# Mutating a nanobody against a cupin domain protein

A glutamate, set on a strand among aromatic neighbours, is the most distinctive residue of this site on the target, an (S)-ureidoglycine aminohydrolase cupin domain-containing protein. The binder is a nanobody, numbered sequentially along its chain rather than by an antibody scheme. All structures and outcomes here are computed predictions, untested by experiment.

Target sequence: MTKLIRLVPEGSKGLEPCAVVPAEALLPGSAQPVERGAIELSDGETTGGIWEATPYAESFDNYPFHEMAHVISGRVVITPAGGEAQSFGPGDTYLMEKGFTGTFEVTETLRKFYFVAA

Starting nanobody: AVQLQASGGGFVQPGGSLRLSCAASGFTFRNSAIGWFRQAPGKEREFVSAIRLIDGTTYYADSVKGRFTISRDNSKNTVYLQMNSLRAEDTATYYCARGWAGPRFRPDILSSYDVWGQGTQVTVSS

The predicted pose of the binder on its target:
């Protein structure tokens, strides 16, 4: 592979079914999302690609990564513990820092570019 | 369709060695993790070891660290579990499984794995 990758919303080789969200992380009453993704980069400490999920909600406790994400489509509401909810939709970019504790709620089927570093 | 075939089980004396193989077909090998789990009669299936295929990161249960080594041969789409210094408590049916190796991959959680192979029996007895 070259050292340059054009990221596209559908993934360079398409999206494939995946299961990122553990059932034990789901908030009460949440459905298990139907997920798809593509891993475009991974080198042990970092991972980047595309992730898609149908509506669901989960809690994070001490999130282990710094994450930059750019919303391609859909909507997610992210609420820090003890803080105010923020909503992110198409074109929005967010940083979620390592150690984040709070909730992550997909309200419309979300697709995002992501890059995470441990 | 993704298929996994575990093999290499057998009878061995305490202190002995075995090498298990997990041959895989029908998936994007690079984006996957392969995990080994074992189940003794009357017990829950427990995590043994896993490897992320994209970068070779390995994981081990505390009970097997230093005795078992997981490895891969990408040219054969095969993952191996070298089991040394075997003990009676290692007696179990061993299963390999495939999961998607994204950033939140949890190697020791059964729900991380969406395809399971047939088991292979390992019996450690005098």
């Amino acid at each position: 592979m070259t050292k340059l990758i054009r990221l596209v919303p559908e993934g360079s080789k398409g999206l494939e079914p995946c299961a990122v969200v553990p059932a034990e992380a789901l908030l009460p009453g949440s459905a298990q999302p139907v997920e798809r993704g593509a891993i475009e980069l991974s080198d042990g400490e970092t991972t980047g690609g595309i992730w898609e999920a149908t509506p669901y909600a989960e809690s994070f406790d001490n999130y282990p990564f710094h994450e930059m994400a750019h919303v391609i489509s859909g909507r997610v509401v992210i609420t820090p513990a003890g803080g105010e909810a923020q909503s992110f939709g198409p074109g929005d970019t967010y940083l979620m820092e390592k150690g984040f504790t709070g909730t992550f709620e997909v309200t419309e089927t979300l697709r995002k570019f992501y890059f995470v570093a441990a | 369709a993704v298929q996994l075939q575990a093999s290499g089980g057998g009878f061995v004396q305490p202190g002995g060695s075995l090498r298990l193989s997990c041959a895989a077909s029908g998936f994007t090998f690079r984006n996957s993790a392969i995990g080994w789990f074992r189940q003794a009669p009357g017990k829950e299936r427990e995590f043994v070891s896993a490897i992320r295929l994209i970068d070779g990161t390995t994981y081990y249960a505390d009970s097997v660290k230093g005795r078992f080594t997981i490895s891969r041969d990408n040219s054969k789409n095969t993952v191996y579990l070298q089991m040394n210094s075997l003990r009676a408590e290692d007696t179990a049916t061993y299963y390999c499984a495939r999961g998607w190796a994204g950033p939140r991959f949890r190697p020791d959680i059964l729900s991380s794995y969406d395809v399971w192979g047939q088991g292979t029996q390992v019996t450690v007895s005098s």

Each trial mutates the parent sequence, meaning the best nanobody so far.

Trial 1. Is the P103E + R106L variant predicted to retain less affinity than the parent sequence? Result: No, it holds more. In CDR3, Glu103 keeps proline's contacts with target Tyr114 and Val116 and exchanges target Thr47 for Val20 and Trp51. Arg106 has no steady partner, whereas Leu106 rests against target Pro64 and Phe65, a nonpolar patch suited to leucine. Binder Tyr59 also gains a hydrogen bond to the target's Gly44 backbone. Neither mutation can be credited alone, and both carry forward.

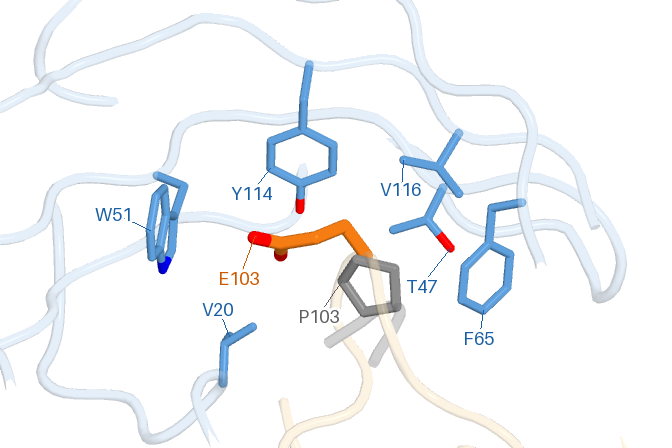
P103E beside target Val20, Trp51, Tyr114 and Val116, with the old side chain gray, the new one orange and target residues blue. Here and below, any dashes link polar atoms that lie close in one sampled model; a bond that most other predictions lack is treated as absent in the text.

Trial 2. Is predicted binding preserved, improved or reduced following R30Y + R104Y? Result: Greatly reduced. In the parent sequence, CDR1's Arg30 sits near the like charge of target Lys13, while CDR3's Arg104 forms a salt bridge with target Glu58 and lies against Val20 and Phe60. The variant cannot be placed reliably. Losing the salt bridge may outweigh any relief from repulsion.

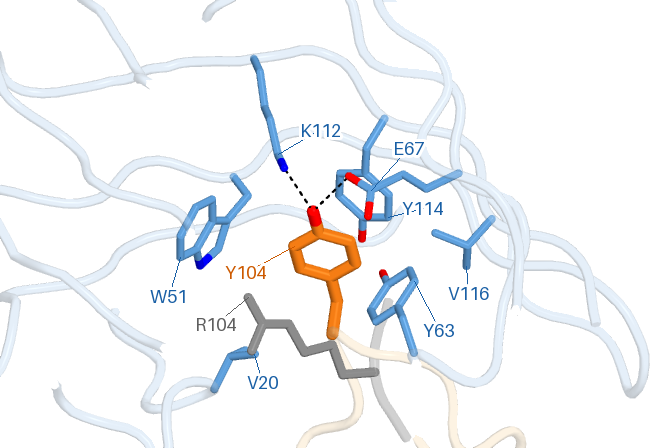
R104Y with target Val20, Trp51, Tyr63 and Tyr114.

Trial 3. Consider D55L + A101L. Does it raise, lower or preserve modelled binding? Result: Lowers it sharply. Asp55 in CDR2 hydrogen-bonds to target Ser42 and the backbone of Asp43 and Gly44, which a leucine side chain cannot do. Ala101 in CDR3 only grazes target Ile39 and Thr47. No dependable complex emerges, and either lost bonds or added bulk could be responsible.

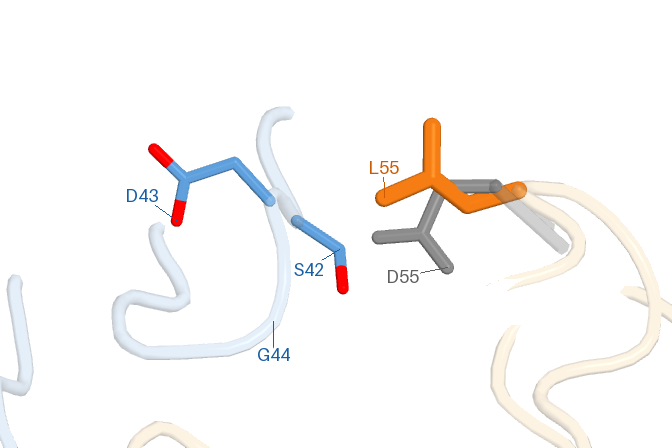
D55L overlaid on the earlier pose, beside target Ser42, Asp43 and Gly44.

Trial 4. Can you tell whether R52N + R104F improves predicted affinity? Result: No, affinity drops steeply. Arg52 in CDR2 hydrogen-bonds to target Ser42 and Thr47, which the shorter asparagine may not reach. Phenylalanine at binder position 104 has no charge to offer target Glu58. The variant's pose is uncertain, and the two effects cannot be separated.

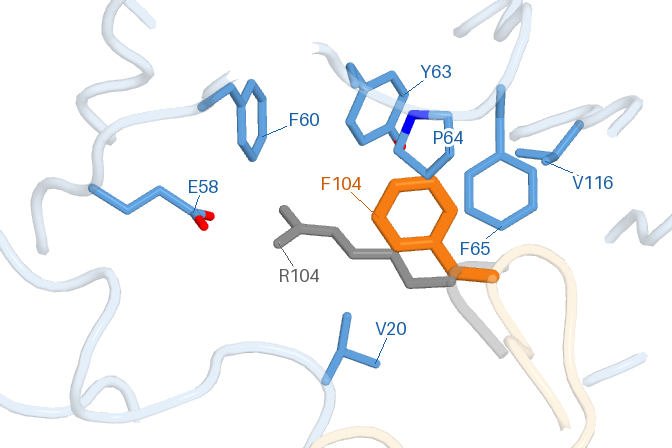
R104F overlaid on the earlier pose, among target Val20, Glu58, Phe60 and Tyr63.

Trial 5. Is D55T + R104M expected to retain less affinity than the parent sequence? Result: Yes, far less. Threonine removes the carboxylate that engages the target's Ser42 to Gly44 stretch. Methionine is long and flexible like arginine, but cannot form the salt bridge to target Glu58. Either loss might explain why no clear binding mode appears.

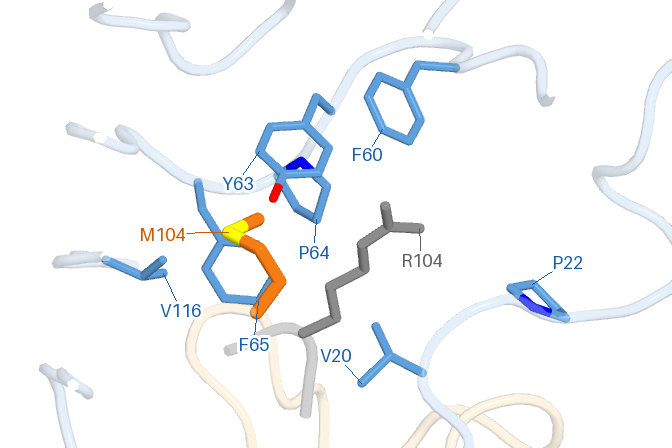
R104M overlaid on the earlier pose, near target Val20, Phe60, Tyr63 and Phe65.

Trial 6. Is computed binding preserved, improved or reduced following R104L? Result: Severely reduced. This mutation alone leaves the nanobody without a reliable placement. Leucine could in principle suit target Val20 and Phe60, so the likely missing ingredients are arginine's reach and its charge pairing with target Glu58.

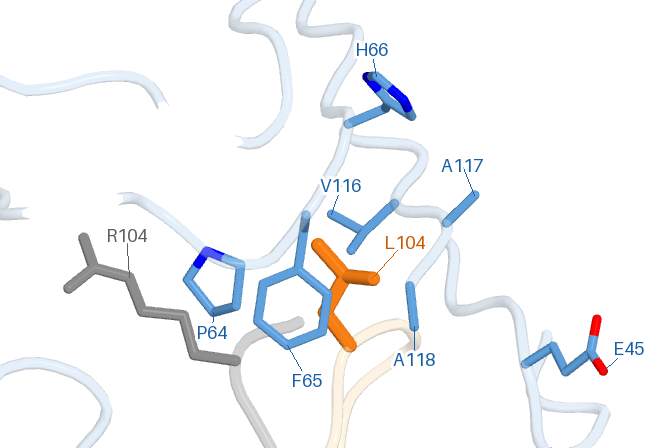
R104L overlaid on the earlier pose, near target Pro64, Phe65 and Val116.

Trial 7. Consider N31R + L106N. Does it raise, lower or preserve predicted binding? Result: Lowers it greatly. Asn31 in CDR1 hydrogen-bonds to target Glu16, and binder Leu106 covers target Pro64 and Phe65. Arginine may be too large despite its complementary charge, or asparagine too polar for the nonpolar patch. The modelled complex is too uncertain to decide.

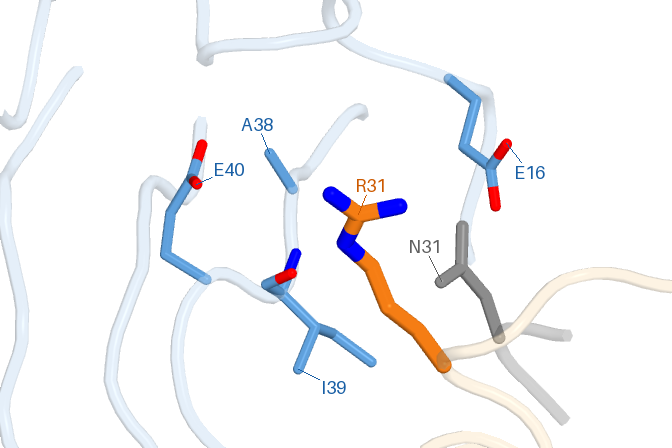
N31R overlaid on the earlier pose, beside target Glu16, Ala38 and Ile39.

Trial 8. Would you say E103P + I109L improves predicted affinity? Result: Yes, affinity improves. The restored Pro103 touches target Tyr114 and Val116, giving up glutamate's contacts with Val20 and Trp51. CDR3 position 109 has no steady target contact before or after. Binder Trp100 gains a hydrogen bond to target Glu16, and binder Arg104 now meets target Tyr63. Removing a charge from nonpolar surroundings may help, though neither mutation is tested alone. Both join the parent sequence.

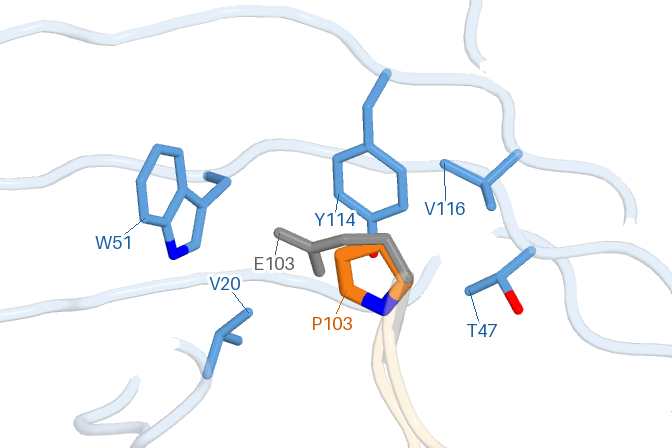
E103P with target Val20, Trp51, Tyr114 and Val116.

Trial 9. Does R30W + W100H retain less computed affinity than the parent sequence? Result: Yes, much less. Trp100 in CDR3 spreads across target Cys18, Val20, Gly37, Ala38 and Ile39 while hydrogen-bonding to Glu16. The smaller histidine probably cannot cover that surface. Tryptophan at binder position 30 removes a like charge near target Lys13 but adds bulk, and without a trustworthy pose its share is unclear.

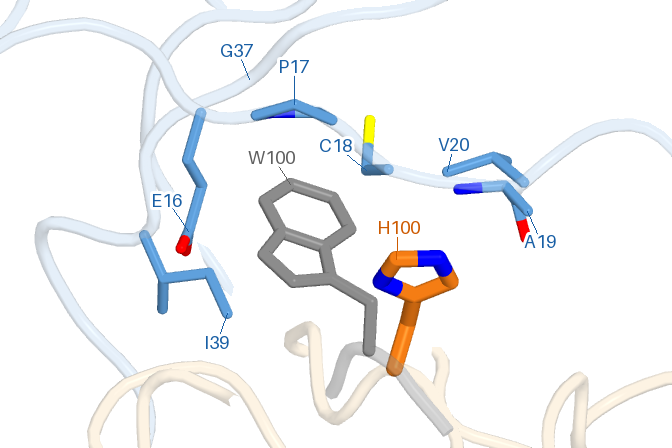
W100H overlaid on the earlier pose, against target Glu16, Cys18, Val20 and Ile39.

Trial 10. Is modelled binding preserved, improved or reduced following R104Y alone? Result: Strongly reduced. Binder Arg104 now lies among target Val20, Phe60, Tyr63 and Phe65 while pairing with Glu58. Tyrosine might seem at home among these rings, yet no convincing complex forms, suggesting that aromatic character cannot replace the charge.

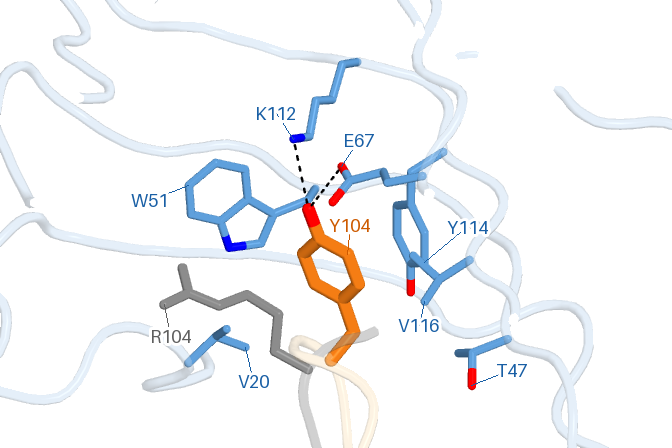
R104Y with target Val20, Thr47, Trp51 and Tyr114.

Trial 11. Consider G102T. Does it raise, lower or preserve expected binding? Result: Lowers it sharply. Gly102 in CDR3 only brushes target Ile39 and Thr47, yet the threonine variant has no dependable pose. A branched side chain may not fit here, or the loop may need backbone angles that favor glycine.

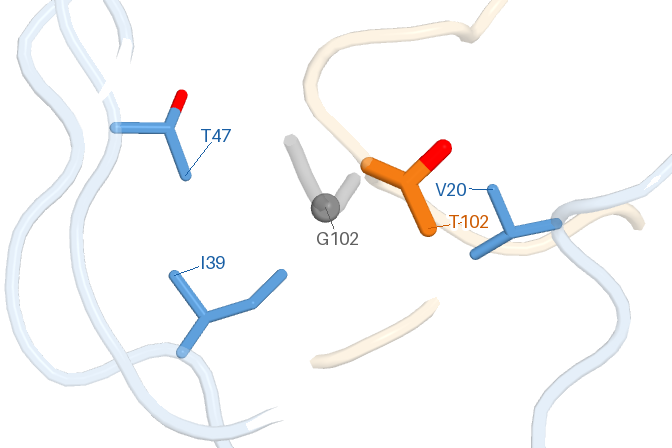
G102T beside target Val20, Ile39 and Thr47.

Trial 12. Can you tell whether T28N improves computed affinity? Result: Yes, affinity improves. Thr28 in CDR1 already hydrogen-bonds to target Glu16. Asn28 keeps that bond and also nestles against the glutamate, perhaps because its amide reaches farther. Binder Asp114 gains contact with target Ala19 as well. The mutation carries forward.

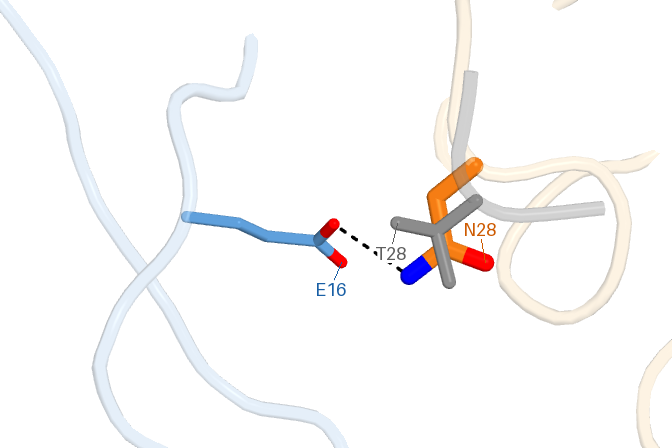
T28N beside target Glu16.

Trial 13. Is I54N + F105W predicted to retain less affinity than the parent sequence? Result: No, it retains about the same. In CDR2, Asn54 trades isoleucine's packing against target Ile39 and Ser42 for a hydrogen bond to Ser42. Either ring at CDR3 position 105 merely skims target Phe65, and binder Ser111 gains contact with target Pro22. Gains and losses may cancel, and the parent sequence is kept.

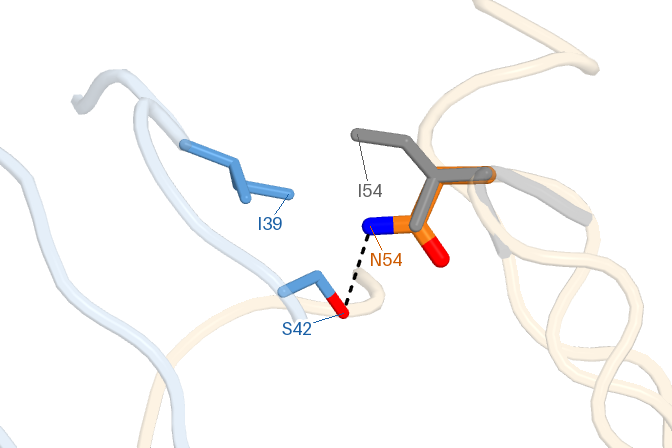
I54N beside target Ile39 and Ser42.

Trial 14. Is predicted binding preserved, improved or reduced following D114L? Result: Greatly reduced. At this CDR3 position, aspartate and leucine both lean on target Ala19. The mutation removes a negative charge, but the contacts do not explain the drop.

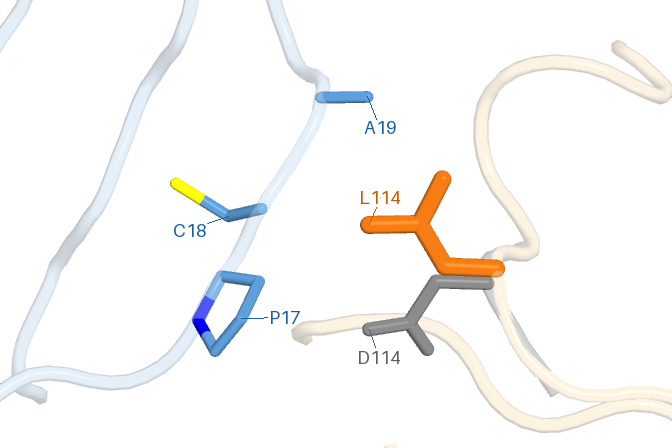
D114L near target Pro17, Cys18 and Ala19, with the old binder overlaid on the new pose.

Trial 15. Consider W100I. Does it raise, lower or preserve modelled binding? Result: Lowers it steeply. Isoleucine is hydrophobic but lacks both the broad ring that covers target Cys18, Val20 and Gly37 to Ile39, and the ring NH that can bond to Glu16. The variant cannot be placed with confidence, suggesting that hydrophobicity alone is insufficient.

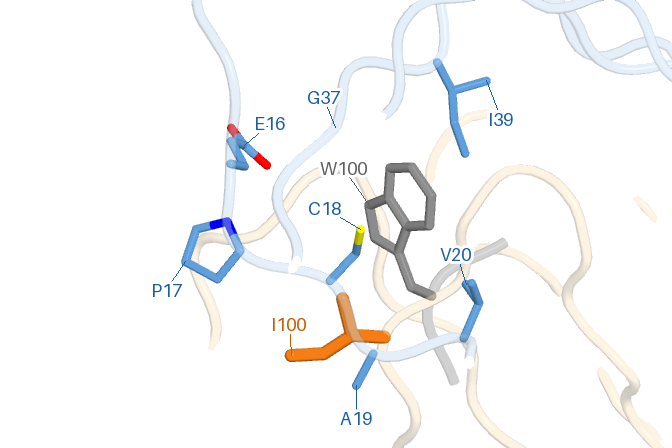
W100I with target Glu16, Cys18, Val20 and Ile39.

Trial 16. Would you say R52F + R104W improves predicted affinity? Result: No, affinity drops a long way. Binder Trp104 contacts target Val20, Trp51, Tyr63, Phe65, Lys112, Tyr114 and Val116 and hydrogen-bonds to Tyr63, but the Glu58 salt bridge is gone. Binder Phe52 loses arginine's hold on target Ser42 and Gly44. Hydrogen bonds also vanish from binder Asn28 to target Glu16, and from binder Asp55 to target Ser42 and Asp43. The new packing, even with a salt bridge from binder Arg98 to target Glu16, apparently cannot repay these polar losses.

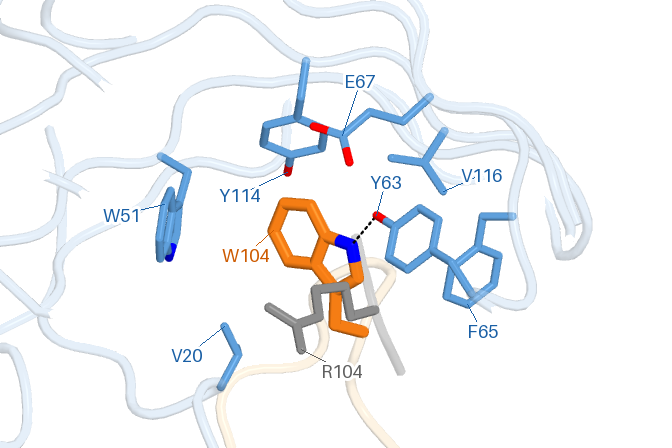
R104W among target Val20, Trp51, Tyr63, Phe65 and Tyr114.

Trial 17. With Asn28 now in the binder, does R104Y retain less predicted affinity than the parent sequence? Result: Yes, far less. Tyrosine again removes the charge that pairs with target Glu58, and the pose is again uncertain. The change in CDR1 does not appear to compensate.

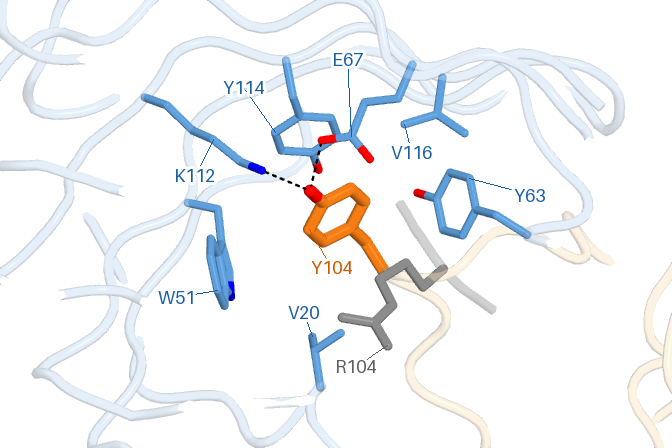
R104Y with target Val20, Trp51, Tyr63 and Tyr114.

The best design comes from trial 12. It differs from the start by T28N + R106L + I109L, has a confidently modelled interface, and is predicted to bind far better.

Final nanobody: AVQLQASGGGFVQPGGSLRLSCAASGFNFRNSAIGWFRQAPGKEREFVSAIRLIDGTTYYADSVKGRFTISRDNSKNTVYLQMNSLRAEDTATYYCARGWAGPRFLPDLLSSYDVWGQGTQVTVSS

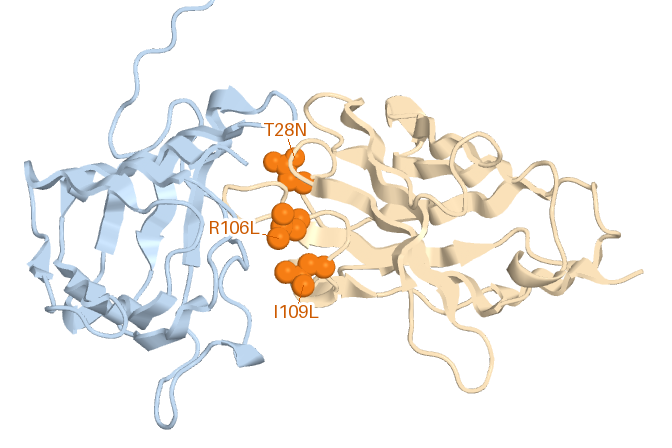
The final complex, with the target pale blue, the binder pale orange and side chains that differ from the start as orange spheres.

What does this target want from a binder? The predictions favor two CDR3 anchors: Arg104, pairing with target Glu58 amid aromatic rings, and Trp100, covering the surface around target Val20 and Ile39 while bonding to Glu16. Between them they favor glycine at 102. Nonpolar Pro103 against target Tyr114 and Val116, and Leu106 against target Phe65, also appear suitable, though the evidence comes from paired mutations.

Around this core, the predictions favor hydrogen-bonding side chains: binder Asn28 and Asn31 for target Glu16, and binder Arg52, Asp55 and Tyr59 for target Ser42 to Gly44. Of these, only Asn28 is tested alone. Binder positions 54 and 105 tolerate the one joint change tried. The predictions argue against neutral replacements for Arg104, smaller residues at 100, threonine at 102 and leucine in place of binder Asp114.